Designing a nanobody against VAC14

A leucine on a helix of the target, Protein VAC14 homolog, lies where the nanobody's CDR1 and CDR3 loops meet, amid a mix of nonpolar, polar and charged neighbours. Every structure and binding effect here, however believable, is computed rather than measured.

Target: MQIKHVIQTLSQEFALSQHPHSRKGGLIGLAACSIALGKDSGLYLKELIEPVLTCFNDADSRLRYYACEALYNIVKVARGAVLPHFNVLFDGLSKLAADPDPNVKSGSELLDRLLKVFVLGLRLYF

Starting nanobody: QVQLAESGGGLVQPGGSLRLSCSASGGFFSIYDMGWYRQAPGKQRELVASISAGGGSNTNYADSVKGRFTISRDNVEKRVYLEMNNLKPEDTAVYYCNAKYGDSEYWGQGTQVTVSS

Computed backbone of the complex, before any changes:
């Protein structure tokens, strides 16, 4: 019953590994962990998104694409719980929107639209 | 939003060594490209060394410090280090820690390094 430990292992030993196969597996694992947690994923959101956001810096465009896909799934599950992390999520989006790889750019547009759905719910107050 | 604090500066003789430390708080850490910059009086701030996000697989150094300075990071402790060896009077400056992610950039307040006999 060590959910934080599982997330830390997927992060440190897989998503942040020097080996690309381990990084891909870590990203898939973090998204799967978020899906399995469902509405409870908000309790671990910082731990789930930090390694994914770090992989937005990956030299391999396929891994940047997998990271974008993983974040999309994590955000979709967490919904409004992402709002405390809005600034760093938007910074990550701006990196991917400027990505030279067209698949990464396309993924960033889909993620941008998803995040804006949750942000627009708060726009009436600001 | 990350907050950066430098330490380890001081007065040292030519040929000496110092180790600068930058601690990060209040946010994420591993996502940032980290760097050390320096500014001597009357000069522009210049990049000294940089280290890529995550495991720090990519480092870069100013020509004037190559072979003498080493940047490293510790993502568990949320620290960036600058090992400075064989210090010269021209290394005298205020040294600043820097973090970048996307459009966001953060700076520490700086630590003074003075190399003088």
């Amino acid at each position: 019953m060590q959910i934080k430990h599982v997330i830390q292992t997927l992060s440190q030993e897989f998503a942040l590994s020097q080996h690309p196969h381990s990084r891909k597996g870590g990203l898939i694992g973090l998204a799967a962990c978020s899906i399995a947690l469902g509405k409870d994923s908000g309790l671990y959101l910082k731990e789930l998104i930090e390694p994914v956001l770090t992989c937005f810096n990956d030299a391999d465009s396929r891994l940047r694409y997998y990271a974008c896909e993983a974040l999309y799934n994590i955000v979709k599950v967490a919904r409004g719980a992402v709002l405390p992390h809005f600034n760093v999520l938007f910074d990550g989006l701006s990196k991917l929107a400027a990505d030279p790889d067209p698949n990464v750019k396309s993924g960033s547009e889909l993620l941008d639209r998803l995040l804006k759905v949750f942000v627009l719910g708060l726009r009436l107050y600001f | 939003q990350v907050q950066l604090a430098e330490s380890g500066g001081g007065l040292v003789q030519p040929g000496g060594s110092l180790r600068l430390s930058c601690s990060a708080s209040g946010g994420f850490f591993s996502i940032y490209d980290m760097g050390w910059y320096r500014q001597a009086p009357g000069k522009q701030r210049e990049l000294v060394a940089s280290i890529s996000a995550g495991g720090g697989s990519n480092t870069n150094y100013a020509d004037s410090v190559k072979g003498r300075f080493t940047i490293s990071r510790d993502n568990v402790e949320k620290r960036v280090y600058l090992e400075m060896n064989n210090l010269k009077p021209e290394d005298t400056a205020v040294y600043y820690c820097n973090a970048k992610y996307g459009d966001s950039e953060y700076w520490g307040q700086g630590t003074q390094v003075t190399v003088s006999s």

That leucine is L53. Numbering runs sequentially along each chain, not by an antibody scheme. Every replacement is in the binder, and each trial modifies the template, the best design so far.

1. Q: Up, down or flat: predicted binding after F28W and I31F? A: Sharply down. In the template, these CDR1 residues both rest against the target's L53, with F28 also reaching K46, I49, E50 and V88. The variant finds no reliable binding position. Larger side chains may crowd this surface, though neither replacement can be singled out.

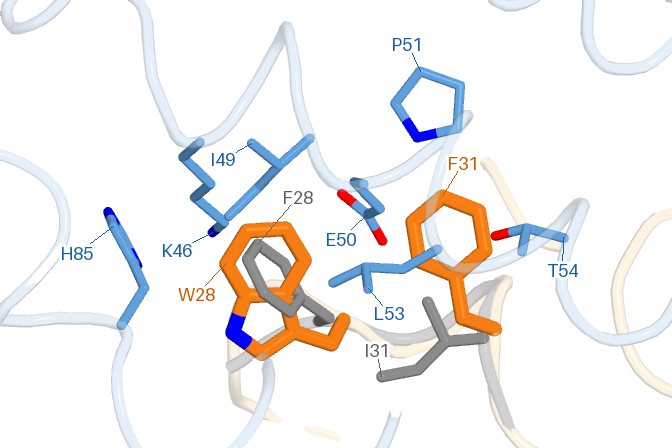
F28W and I31F overlaid on the template's pose near target K46, E50, L53 and T54, with old side chains gray, new ones orange and target residues blue. Only one of the repeated predictions is pictured each time, with dashes for its possible hydrogen bonds; only those that persist from model to model count as bonds in the text.

2. Q: Is the S52D, S104D variant predicted to gain or lose affinity? A: It loses a great deal. S52 in CDR2 has no lasting contact, while S104 in CDR3 hydrogen-bonds to the target's D91. An aspartate there could repel D91, but with both changed and no dependable pose, that is only an inference.

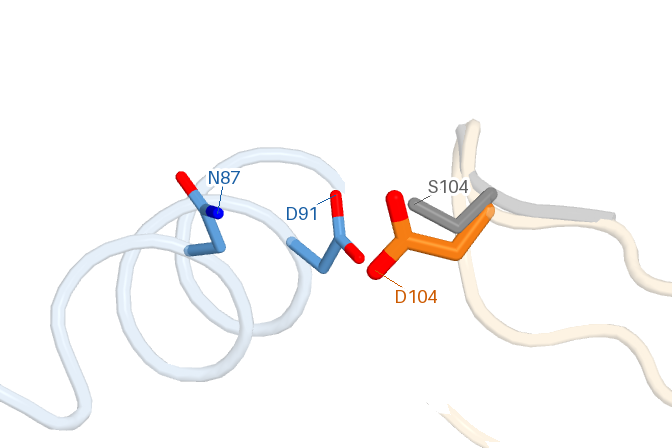
S104D overlaid on the template's pose, beside target N87 and D91.

3. Q: Would the binder be expected to bind better or worse after I31S and G102D? A: Much worse, with no convincing pose. I31 covers the target's L53 and T54, and G102 in CDR3 grazes D91, S94 and K95. Serine gives up nonpolar surface and aspartate brings negative charge near D91; either could be responsible.

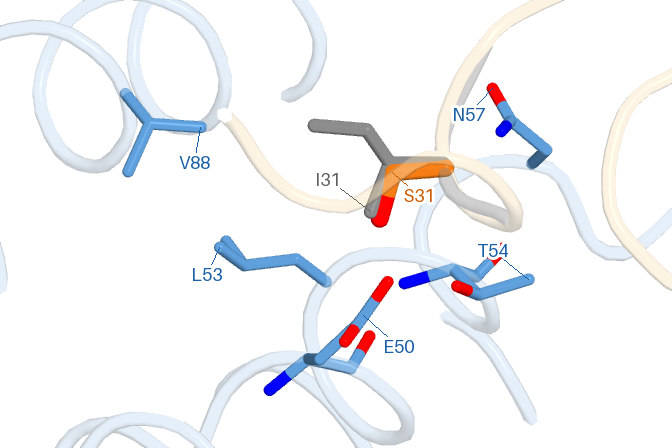
I31S overlaid on the template's pose, near target L53, T54 and N57.

4. Q: Can I order S30T without expecting to lose binding? A: Yes, predicted binding improves greatly. S30 in CDR1 hydrogen-bonds to the target's E50 and T54. Threonine keeps a hydroxyl for T54 and the backbone bond to E50, and adds a backbone bond to T54, though the side-chain bond to E50 is absent in this model. Its branched side chain may steady the loop. S30T joins the template.

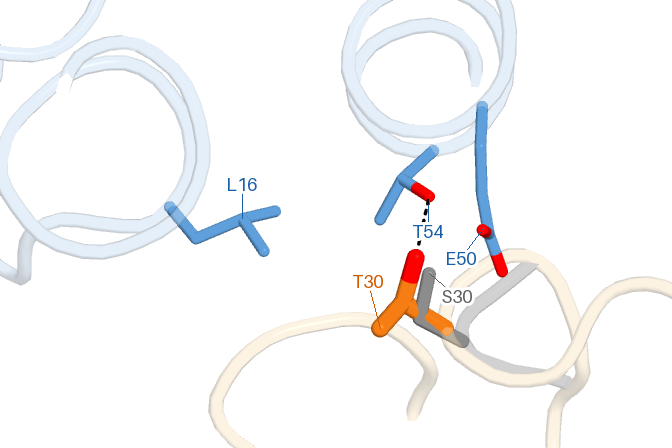
S30T with target L16, E50 and T54.

5. Q: Do T30S and Y101N reduce predicted affinity? A: Yes, severely. T30S undoes the previous gain. Y101 in CDR3 spans the target's L53, V88, D91, G92 and K95, a surface asparagine is probably too small and polar to cover. The starting design docks with S30, so this variant's failure to settle points to Y101N.

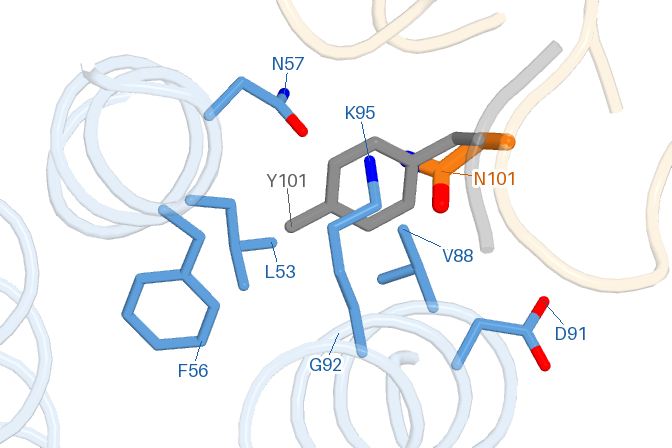
Y101N among target L53, V88, D91, G92 and K95.

6. Q: Up, down or flat: modelled binding after F29Y and G102L? A: Far down, without a trustworthy pose. F29 in CDR1 bonds to the target's E50 through its backbone, which tyrosine could also do. G102 just brushes D91 and K95 and may lack room for leucine, but the contacts do not settle the cause.

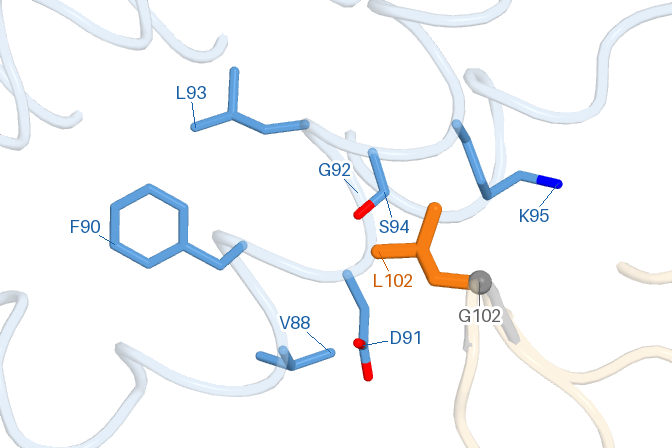
G102L overlaid on the template's pose, near target D91, S94 and K95.

7. Q: Does the I31R variant gain or lose predicted affinity? A: It loses heavily, and no clear pose emerges. I31 nestles against the target's E50, L53 and T54, with backbone bonds to T54 and N57. Arginine might seem a partner for E50, but this spot apparently prefers a compact nonpolar side chain.

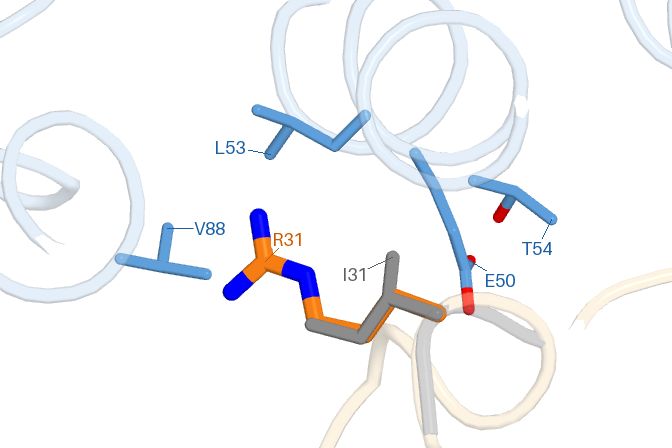
I31R overlaid on the template's pose, near target E50, L53 and T54.

8. Q: Should the binder bind better or worse after S57W and Y101F? A: Better, by prediction. In CDR2, S57 only skims the target's loop residue Q18, whereas tryptophan lies against it. F101 gives up tyrosine's hydrogen bond to the target's L53 backbone and its K95 contact, but keeps the other packing and adds F56. Both replacements enter the template, their separate contributions unknown.

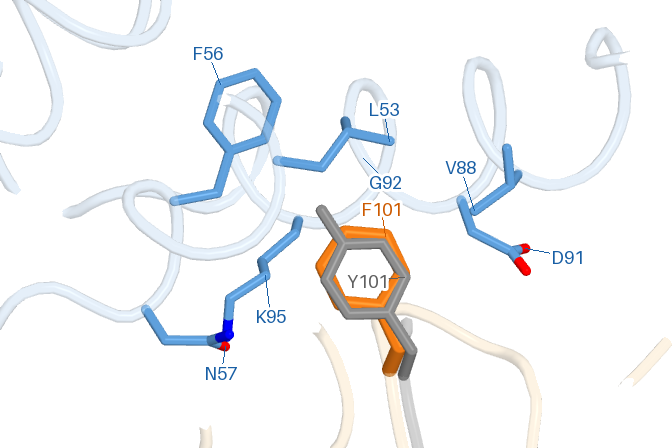
Y101F among target L53, F56, V88, D91 and G92.

9. Q: Can I order F28R and expect binding to hold? A: No, predicted binding drops steeply. The F28 ring sits on the target's I49, L53 and V88, between K46 and E50. Arginine yields no credible pose, probably because a flexible, charged side chain is a poor cover for that nonpolar patch.

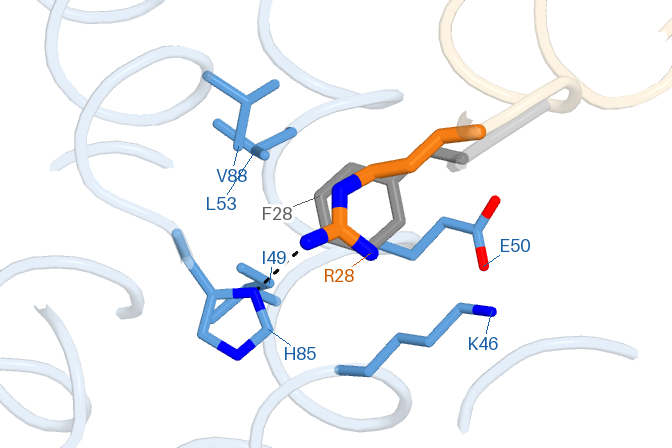
F28R near target K46, I49, E50, L53 and V88.

10. Q: Does F101G reduce computed affinity? A: Yes, greatly. Glycine keeps none of the ring's contacts with the target's L53, F56, V88, D91 and G92. The effect spreads: although the binder's T30 now leans on T54, it loses a hydrogen bond to E50, I31 leaves E50, and the binder's A53 leaves the target's N57. The ring seems to help seat the other loops.

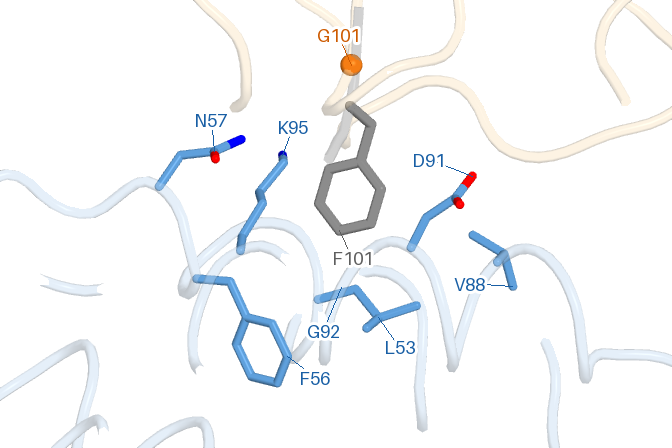
F101G with target L53, F56, V88, D91 and G92.

11. Q: Up, down or flat: expected binding after G27F? A: A long way down. G27 in CDR1 makes a backbone hydrogen bond to the target's K46; phenylalanine makes no lasting contact. The binder's F28 gains H85 and W57 bonds to the L16 backbone, but I31 loses its backbone bond to T54 and F101 leaves V88. The added bulk may shift the loop.

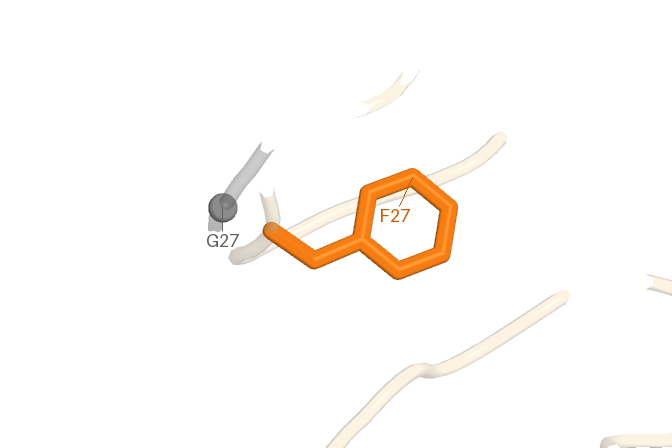
G27F, with no target residue close enough to draw.

12. Q: Is the T30N, I31Q variant predicted to gain or lose affinity? A: It loses substantially and has no reliable pose. In the current template, T30 bonds to the target's E50 and T54 through both backbone and side chain, while I31 covers L53. Amides can hydrogen-bond too, but may not match the fit of these branched residues. Their effects cannot be separated.

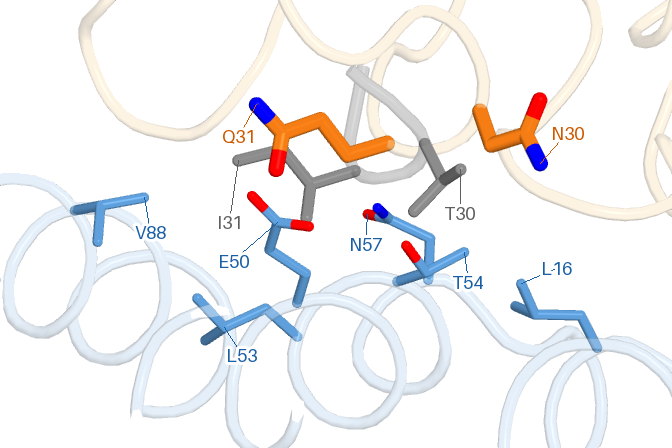
T30N and I31Q near target E50, L53, T54 and N57.

13. Q: Is modelled binding better or worse after D33T and D103P? A: Better. Position 33 in CDR1 only grazes the target's N57, before and after. In CDR3, proline trades D103's hydrogen bond to S94 for close contact with D91 and S94, while the binder's F28 gains H85 and F101 regains K95. Removing charge near D91 or stiffening the loop may help, though neither replacement is tested alone. Both join the template.

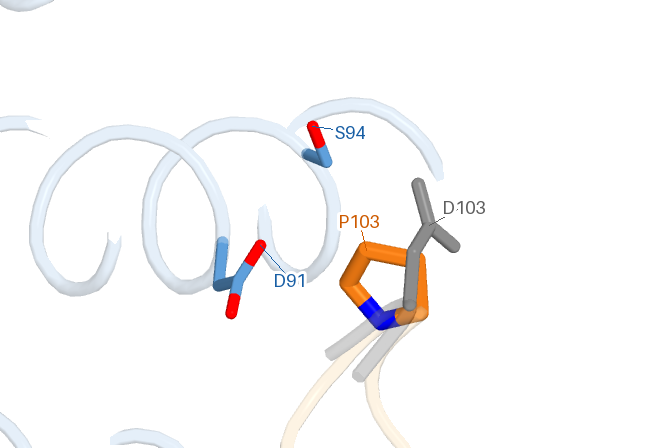
D103P beside target D91 and S94.

14. Q: Can I order G27P without worrying about losing binding? A: Yes, predicted binding holds about steady. In this template G27 scarcely reaches the target's K46, and proline does likewise. The binder's F28 loses L53 and I31 its backbone bond to T54, but framework K78 no longer sits near the like-charged K46, which may compensate. The template keeps glycine.

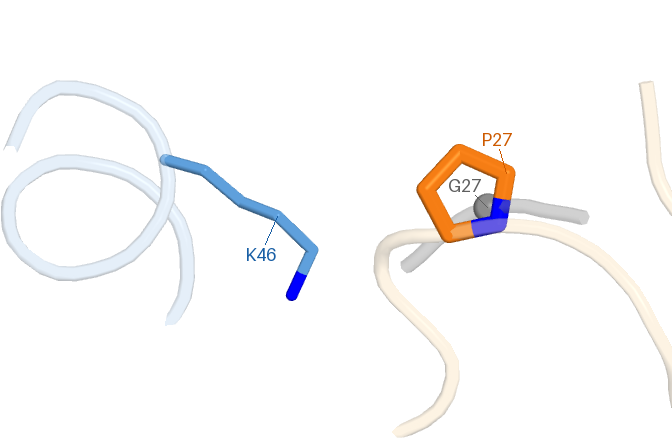
G27P beside target K46.

15. Q: Do P103V and S104D reduce predicted affinity? A: Yes, clearly. Valine loses proline's contacts with the target's D91 and S94, and D104 turns a hydrogen bond to D91 into a meeting of negative charges. The binder's F28 also loses H85, and F101 loses F56 and K95. Repulsion fits trial 2, but valine may share the blame.

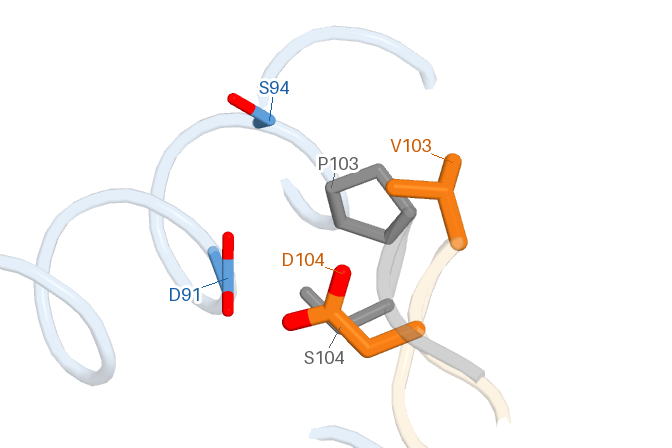
P103V and S104D beside target D91 and S94.

16. Q: Up, down or flat: computed binding after F101V? A: Steeply down. Valine holds none of the ring's contacts, from the target's L53 to K95; the binder's I31 also loses E50, and P103 loses D91. Being nonpolar is apparently not enough here without an aromatic ring's reach.

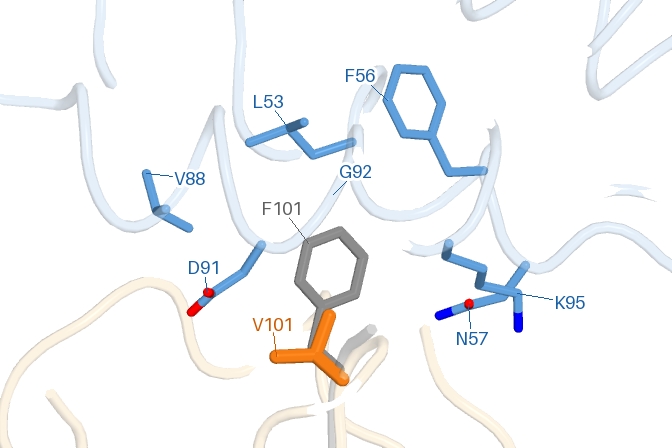
F101V with target L53, F56, V88, G92 and K95.

The best design comes from trial 13. It carries S30T, D33T, S57W, Y101F and D103P, has a confidently modelled interface, and is predicted to bind far better than the start.

Final nanobody: QVQLAESGGGLVQPGGSLRLSCSASGGFFTIYTMGWYRQAPGKQRELVASISAGGGWNTNYADSVKGRFTISRDNVEKRVYLEMNNLKPEDTAVYYCNAKFGPSEYWGQGTQVTVSS

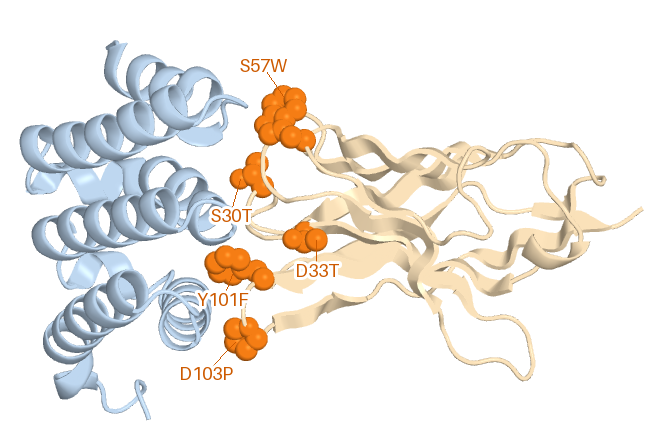
The final complex, with the target pale blue, the binder pale orange and side chains that differ from the start as orange spheres.

Against this target, the predictions favor nonpolar cover around L53: phenylalanine at binder position 28, isoleucine at 31 and an aromatic ring at 101, whose hydroxyl appears dispensable. They favor threonine at 30, hydrogen-bonding to the target's E50 and T54. Near the target's D91 they lean toward proline at 103 and serine at 104, and against Q18 toward tryptophan at 57, although this evidence, like that for threonine at 33, comes from paired replacements.

They disfavor arginine at binder positions 28 and 31, a small residue at 101 and a bulky ring at 27. More tentatively, they advise against replacing G102 or placing an acidic side chain beside the target's D91.